The target is YdaF, a ribosomal N-acetyltransferase. Its sequence: MRTEVDFLARGPRVGIRNFTLEDSEEFITLAAASRALHTPWLFPPTDPAAYATYANRLRTDPTRHGFLVCERSDGRIAGFININNVVEGAFLSGALGYGAFAPAAGRGLMAEGLGLVVRHAFTTLGLHRLEANIQPANAASINLVRRAGFRLEGYSPDFLFLDGAWRDHERWAITEEMTRRGGAGGARETPGARGHDDTTG

The site combined a largely hydrophobic strand segment (Phe159, Leu160, Phe161 and Leu162, with Trp166 nearby), a polar patch around Asn82 and Asn84, and loops carrying Leu42, Phe43 and Arg64.

The starting design was a 74-residue minibinder: MVTLDDVADAVFAEDFAAAYRLAIEVEGSGTEEERRLLRRYGRSFMFPEFLSDEQREEIIAAMKAVAERYRARR

The predicted pose of the binder on its target:
């Protein structure tokens, strides 16, 4: 099994790794099978030529970092998480794009993968901040980043031109400082305070 | 100093991410409408996975049309 050797970071169920050209057939098959899950939000490549262009750009463009989220048990691709529009210097930031593939959706794998990407971005890539700009109707995406510790910073009217119109987005963000405080403080939550951190109840 | 010529060069080279990054720096070159359109359309290329092939081609055509109008007039 080649999965453990290739991982940049790993958690209990998933690891993250770079895109390769050898991933083409698996990726495009999963993307095609996941069209209903992704519409209207995402359009990952579904043919080999489009995949090659996409994967090569993620490998070679210094303003982008692409990650496949893979199950540790069998190495299968569960989804992808990309950091786009990387700005270094005074900002040290990037903006996320991500999607689960249908076989892995709803199983918490993407939340685990996102945690690995955030940690990797802050410890290895030297970034300070990650944004997710999410259309308000995309509740699943909003729930994912909220559970991952992102903070809602604001509302951006007419943010991106998508599907024939300017679409509003919510700006969610996480900073390196937040993960240190969240990790120290968020790892401990008393049951009496909220009553929902008790996994037996 | 970045001008709309630099943006148009990037558009014609089909480096649309670069075209956007240049367009947000332009001051005083081209019309206000030309600068605004190139910035607005170019931003979507920062998130390529949000665009279908049809949506991408539509935006490409729009950006090229603005760049062509600028070049023909200057």
């Amino acid at each position: 099994m080649r999965t453990e050797v290739d991982f940049l970071a790993r958690g209990p169920r998933v690891g993250i790794r770079n895109f390769t050209l050898e991933d083409s057939e698996e990726f495009i098959t999963l993307a095609a099978a996941s069209r209903a899950l992704h519409t209207p939000w995402l359009f990952p490549p579904t043919d080999p030529a489009a995949y090659a262009t996409y994967a090569n750009r993620l490998r070679t463009d210094p303003t982008r970092h692409g990650f496949l989220v893979c199950e540790r048990s069998d190495g299968r691709i569960a989804g992808f998480i990309n950091i786009n529009n990387v700005v270094e210097g005074a900002f040290l930031s990037g903006a996320l794009g991500y999607g689960a593939f249908a076989p892995a959706a709803g199983r918490g794998l993407m939340a685990e993968g996102l945690g690995l990407v955030v940690r990797h971005a802050f410890t290895t890539l030297g970034l300070h901040r990650l944004e997710a700009n999410i259309q308000p109707a995309n509740a699943a995406s909003i729930n994912l980043v909220r559970r991952a510790g992102f903070r809602l910073e604001g509302y951006s009217p007419d943010f991106l031109f998508l599907d024939g119109a300017w679409r509003d987005h919510e700006r969610w963000a996480i900073t390196e400082e937040m993960t240190r405080r969240g990790g120290a403080g968020g790892a401990r939550e008393t049951p009496g305070a909220r009553g929902h951190d008790d996994t037996t109840g | 100093m970045v001008t709309l010529d630099d943006v148009a060069d990037a558009v014609f080279a089909e480096d649309f991410a670069a075209a956007y990054r240049l367009a947000i720096e332009v001051e005083g070159s081209g019309t206000e409408e030309e600068r605004r359109l190139l910035r607005r359309y170019g931003r979507s290329f920062m998130f390529p996975e949000f665009l279908s092939d049809e949506q991408r081609e539509e935006i490409i055509a729009a950006m090229k049309a603005v760049a062509e109008r600028y070049r023909a007039r200057r």

It met the site mainly through its third helix and the loop after it. All structures and binding outcomes here came from a predictive model, and none was measured. Each step mutated the best design so far, the incumbent, and was judged against it.

Step 1 changed binder Glu49 to Ser and Ser52 to Arg, both in that loop. Glu49 had hydrogen-bonded to target Asn84 and, backbone to backbone, to target Phe43, against which Ser52 also rested. Predicted affinity decreased, and no reliable pose emerged. Serine may have been a poor substitute for the carboxylate, though the bulky arginine could also have been responsible.

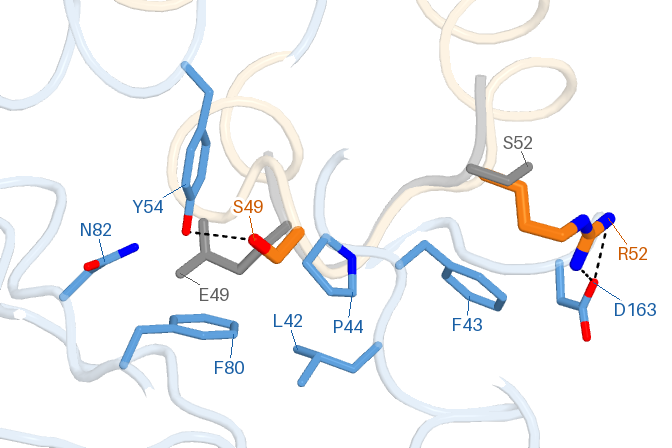
Glu49 to Ser and Ser52 to Arg near target Phe43, Tyr54 and Asn82, with old side chains gray, new ones orange and target residues blue. The close-ups each come from a single predicted structure, whose polar contacts are dashed; a bond that most other predictions lack is treated as absent in the text.

In step 2, the binder mutations were Glu14 to Asp and Ser44 to Gln. Glu14, in an earlier loop, had no consistent partner, while Ser44 in helix 3 hydrogen-bonded to the backbone of target Phe161. The pair was predicted to be damaging and left the binding mode uncertain. Glutamine was perhaps too long for a spot so close to the target's backbone.

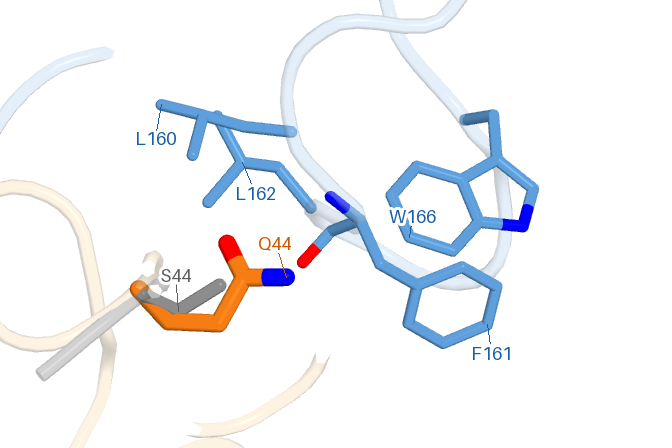
Ser44 to Gln beside target Leu160, Phe161 and Leu162.

Step 3 took binder Phe45 to Ser in helix 3 and Leu51 to Phe in the following loop. Phe45 had only grazed target Arg64, and Leu51 had brushed target Phe43, Phe161 and Leu162. The variant was expected to be a much weaker binder and could not be placed reliably. Such light contacts did not explain the loss, although these residues may have supported the binder's own loop.

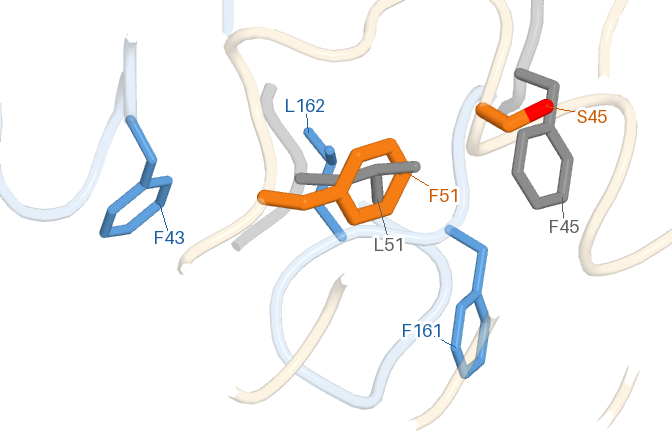
Leu51 to Phe and Phe45 to Ser, with target Phe43, Phe161 and Leu162.

Step 4 combined Phe45 to Glu with Ser52 to Ile, altering the binder's slight contact with target Arg64 and its packing against target Phe43. Predicted affinity fell sharply, with no trustworthy complex to inspect. Losing the aromatic ring was a plausible cause, as was crowding the loop with a branched side chain.

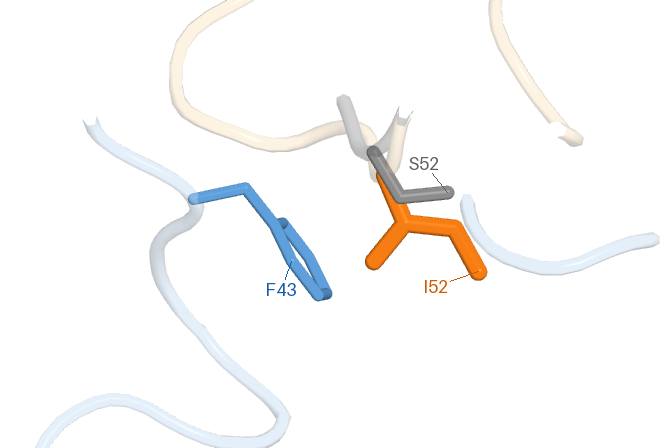
Ser52 to Ile beside target Phe43, overlaid on the incumbent's pose.

Step 5 changed binder Arg43 to Trp and Ser52 to Tyr. From helix 3, Arg43 had hydrogen-bonded to the backbone of target Phe159 and leaned on target Leu160, while Ser52 met target Phe43. This was predicted to be severely damaging, and the pose was unresolved. Tryptophan probably could not reproduce arginine's flexible reach to the backbone, and either new ring may have been too large.

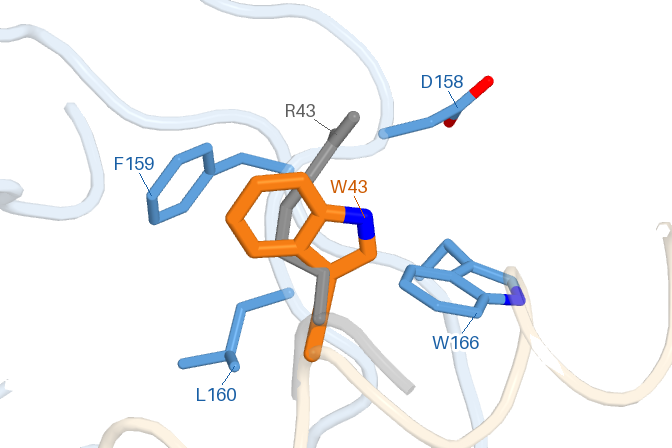
Arg43 to Trp near target Asp158, Phe159, Leu160 and Trp166.

In step 6, binder Tyr41 to Leu came with Ser52 to Thr. Tyr41, in helix 3, had lain against target Phe161, and Ser52 against target Phe43. A weaker binder was expected, and its placement was unclear. Leucine kept the hydrophobic character but lacked the flat ring that may have suited a phenylalanine partner, though threonine's share was unknown.

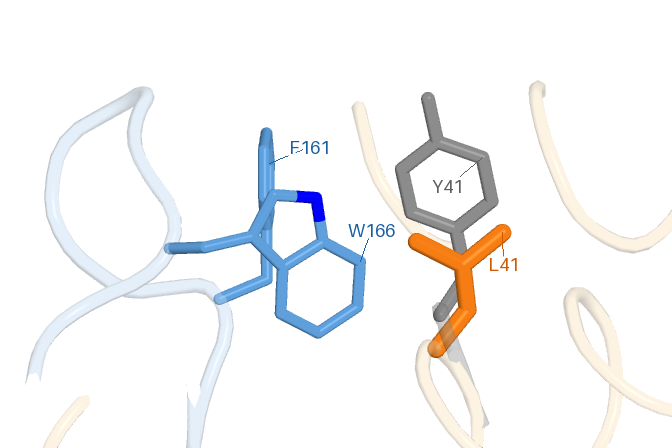
Tyr41 to Leu next to target Phe161 and Trp166.

Step 7 paired binder Arg40 to Leu with Glu49 to Pro. Arg40 in helix 3 had rested on target Trp166, and Glu49 had bonded to target Phe43 and Asn84. Predicted affinity decreased steeply, without a dependable pose. Proline has neither a backbone NH nor a carboxylate and restricts the chain's shape, so it could have disrupted the loop's hydrogen bonding.

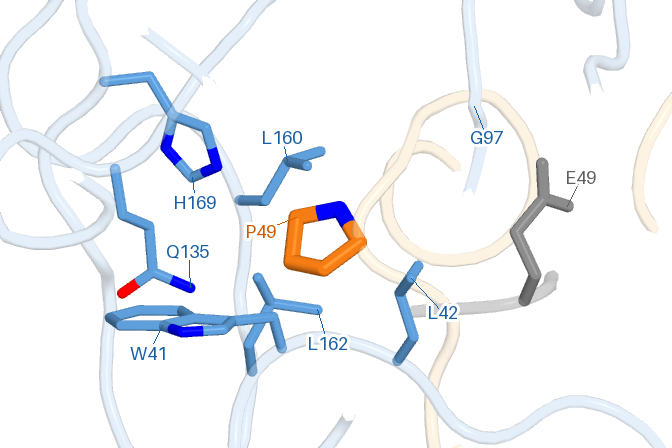
Glu49 to Pro on the incumbent's pose, near target Trp41, Leu42 and Gly97.

Step 8 changed binder Ala17 to Ser in helix 2 and Gln55 to Phe in helix 4. Ala17 had no regular target contact, and Gln55 touched target Asp163. The pair was predicted to be advantageous and became the incumbent. Ser17 hydrogen-bonded to target Arg64, while Phe55 covered target Phe161 and Leu162 as well as Asp163. Elsewhere, binder Asp53 no longer sat close to the like-charged target Asp47, and binder Phe50 traded target Leu162 for Gly97. Burying more of the hydrophobic strand and adding a polar contact could both have helped.

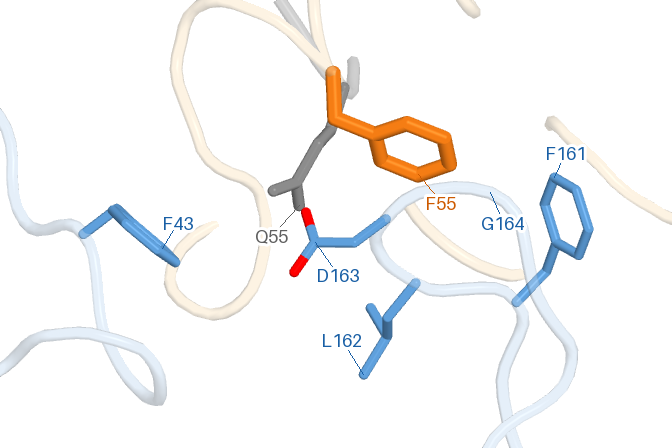
Gln55 to Phe beside target Phe161, Leu162 and Asp163.

Step 9 took binder Arg40 to Lys and Glu68 to Ala. Arg40 by then lay against target Phe161 and Trp166, whereas Glu68 in helix 4 had no stable partner on the target. Predicted affinity increased, and both mutations were carried forward. Lys40 kept the same aromatic neighbors and Ala68 stayed out of contact, but binder Glu49 gained packing with target Tyr54, and binder Phe50 regained target Leu162. Lysine, like arginine, offers a long chain and a positive charge that suit aromatic faces. The contacts at the mutated positions did not explain the gain.

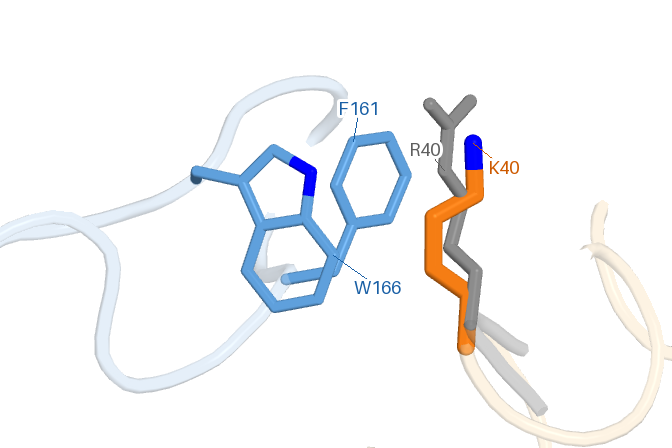
Arg40 to Lys with target Phe161 and Trp166.

In step 10, the binder's third helix received Arg43 to Met and Met46 to Glu. Arg43 had bonded to the backbone of target Phe159, and Met46 had touched target Asn85 while making a backbone hydrogen bond to target Arg64. The result was expected to be a far weaker binder, with no credible pose. Methionine's side chain could not donate arginine's hydrogen bond, and glutamate may have put a charge where nonpolar packing was preferred.

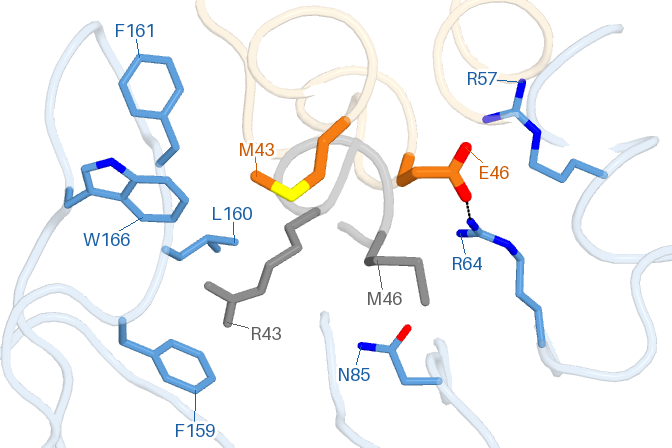
Met46 to Glu and Arg43 to Met among target Arg64, Asn85, Phe159 and Leu160.

Step 11 tried binder Glu49 to Arg and Phe55 to Ile. Glu49 had bonded to target Phe43 and Asn84 and nestled against Leu42 and Tyr54, while Phe55 covered target Phe161, Leu162 and Asp163. These mutations were predicted to be highly damaging, and the complex was poorly defined. A larger, oppositely charged residue probably fitted the polar patch badly, and isoleucine may have covered less of the strand.

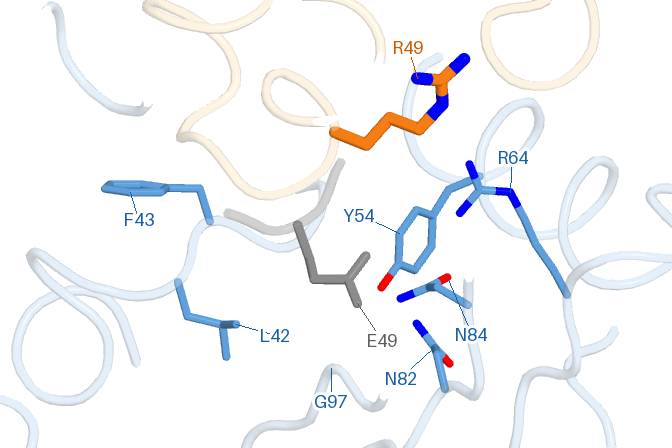
Glu49 to Arg superimposed on the incumbent's pose, near target Tyr54, Arg64, Asn82 and Asn84.

Step 12 changed binder Phe47 to Ala and returned Phe55 to Gln. The loop residue Phe47 had sat against target Asn84, Ala95 and Leu160, and Phe55 against target Phe161 through Asp163. Predicted affinity dropped heavily. Ala47 only skimmed target Asn84, and Gln55 lost target Phe161. Despite some new contacts elsewhere, binder Phe50 also came away from target Leu160 and Leu162. Removing the rings seemed to loosen the surrounding hydrophobic cluster, though their effects could not be separated.

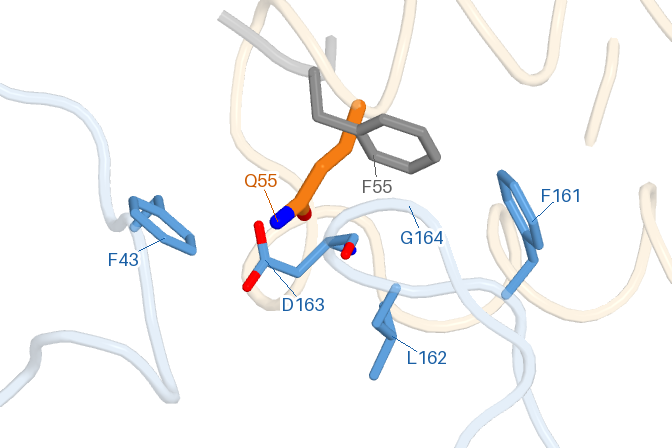
Phe55 to Gln beside target Phe161, Leu162 and Asp163.

In step 13, the binder loop received Phe50 to Val and Ser52 to Met. Phe50 had reached target Leu42, Gly97, Leu160 and Leu162, and Ser52 still touched target Phe43. A much weaker binder was expected, and no convincing arrangement was found. Valine was probably too short to span those leucines, while methionine may have crowded the loop.

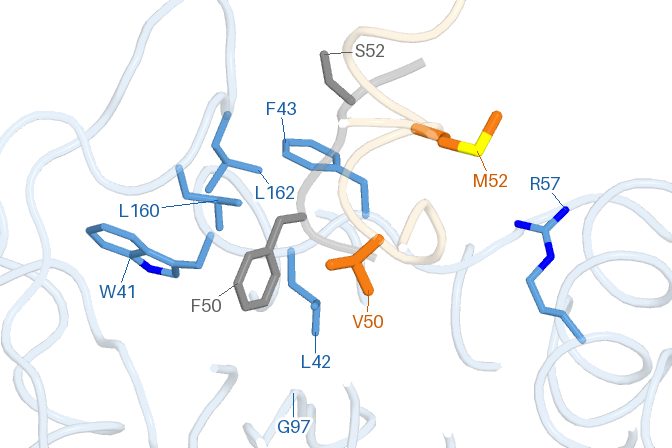
Phe50 to Val and Ser52 to Met, with target Leu42, Phe43, Leu160 and Leu162.

Step 14 changed binder Arg36 to Glu and Glu49 to Asp. Arg36 in helix 3 had no persistent target contact, while Glu49 bonded to target Phe43 and Asn84 and touched Leu42 and Tyr54. Predicted affinity increased greatly, making this the incumbent. Asp49 kept those hydrogen bonds, added one to target Asn82, and now packed against Asn82 and Gly97. Farther off, binder Ser17 switched from target Arg64 to Asp61 and Thr63, and binder Glu14 met target Thr53. Binder Arg21 lost a salt bridge to target Asp61, and binder Ser44 lost its bond to target Phe161. The shorter acid may have fitted the asparagines better and let the binder settle differently, but the charge reversal at position 36 could also have contributed.

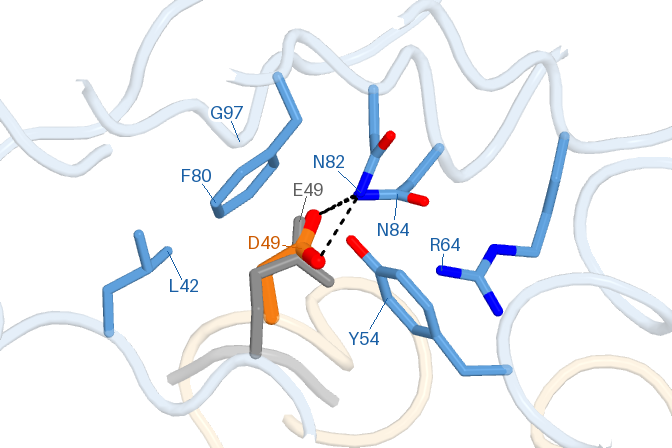
Glu49 to Asp among target Tyr54, Asn82, Asn84 and Gly97.

Step 15 combined binder Ser44 to Glu with Glu58 to Lys. Ser44 now made only glancing contact with target Leu160 and Phe161, as did Glu58, in helix 4, with Phe161. The combination was predicted to be very damaging and gave no reliable pose. Since Ser44 had already lost its hydrogen bond, bulk or charge beside the hydrophobic strand seemed a likelier cause, with Lys58 a further suspect.

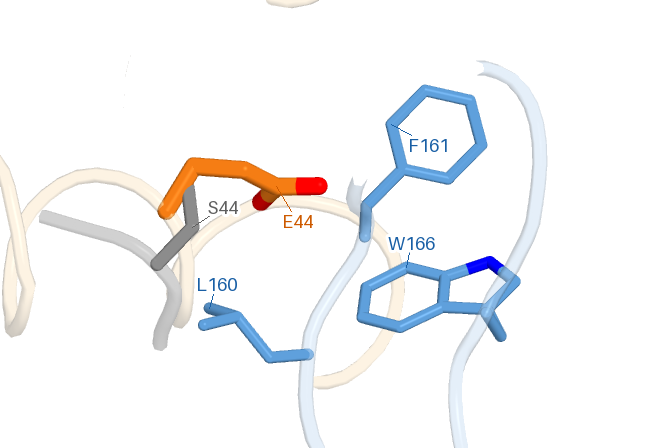
Ser44 to Glu near target Leu160, Phe161 and Trp166.

Step 16 paired binder Phe50 to Trp with Glu58 to Lys. Phe50 had rested on target Leu160, Leu162 and Gly201, and Glu58 had brushed target Phe161. Predicted affinity decreased greatly. Trp50 kept the leucines but not Gly201, and Lys58 had no lasting contact. Binder Ala13 and Glu14 lost their backbone hydrogen bonds to target Arg57, although binder Ser17 and Asp49 gained bonds to target Arg64 and Tyr54, respectively. The larger ring may have shifted the binder, but Lys58, shared with step 15, could also have been at fault.

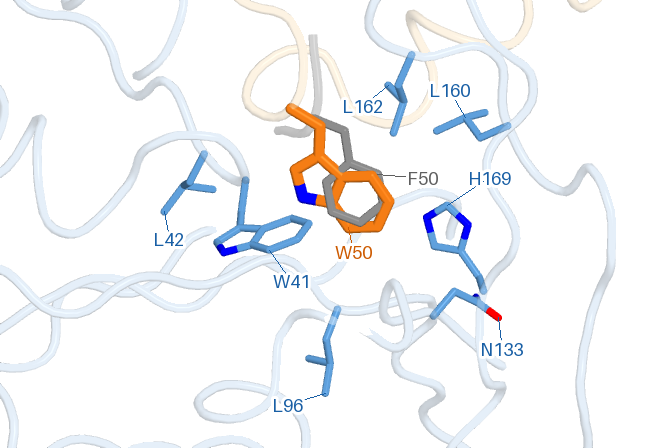
Phe50 to Trp among target Trp41, Leu42, Leu160 and Leu162.

The best design overall came from step 14 and was expected to be a far stronger binder than the start. It carried Ala17 to Ser, Arg36 to Glu, Arg40 to Lys, Glu49 to Asp, Gln55 to Phe and Glu68 to Ala.

Its sequence: MVTLDDVADAVFAEDFSAAYRLAIEVEGSGTEEERELLRKYGRSFMFPDFLSDEFREEIIAAMKAVAARYRARR

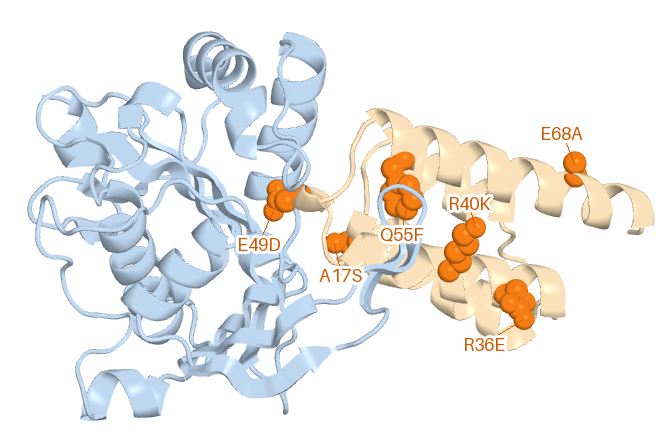
The final complex, with the target pale blue, the binder pale orange and side chains that differ from the start as orange spheres.

Because mutations always came in pairs, preferences at single positions remained inferences. The predictions favored aromatic cover for the target's Phe159 to Leu162 segment, supplied by binder Tyr41, Phe47, Phe50 and Phe55. Long, positively charged binder residues flanked it, with Lys40 against target Phe161 and Trp166, and Arg43 bonding to the backbone of target Phe159. At binder position 49 they favored a short acid that engaged target Asn82 and Asn84 while its backbone paired with target Phe43. At position 17, a small hydroxyl suited the target loop around Asp61 and Thr63.

The predictions disfavored variants that enlarged binder Ser44 or Ser52, replaced Arg43 or Phe45, stripped the interface rings, or made Phe50 either smaller or larger. They also went against variants with lysine at position 58, and every one that lacked an acid at position 49.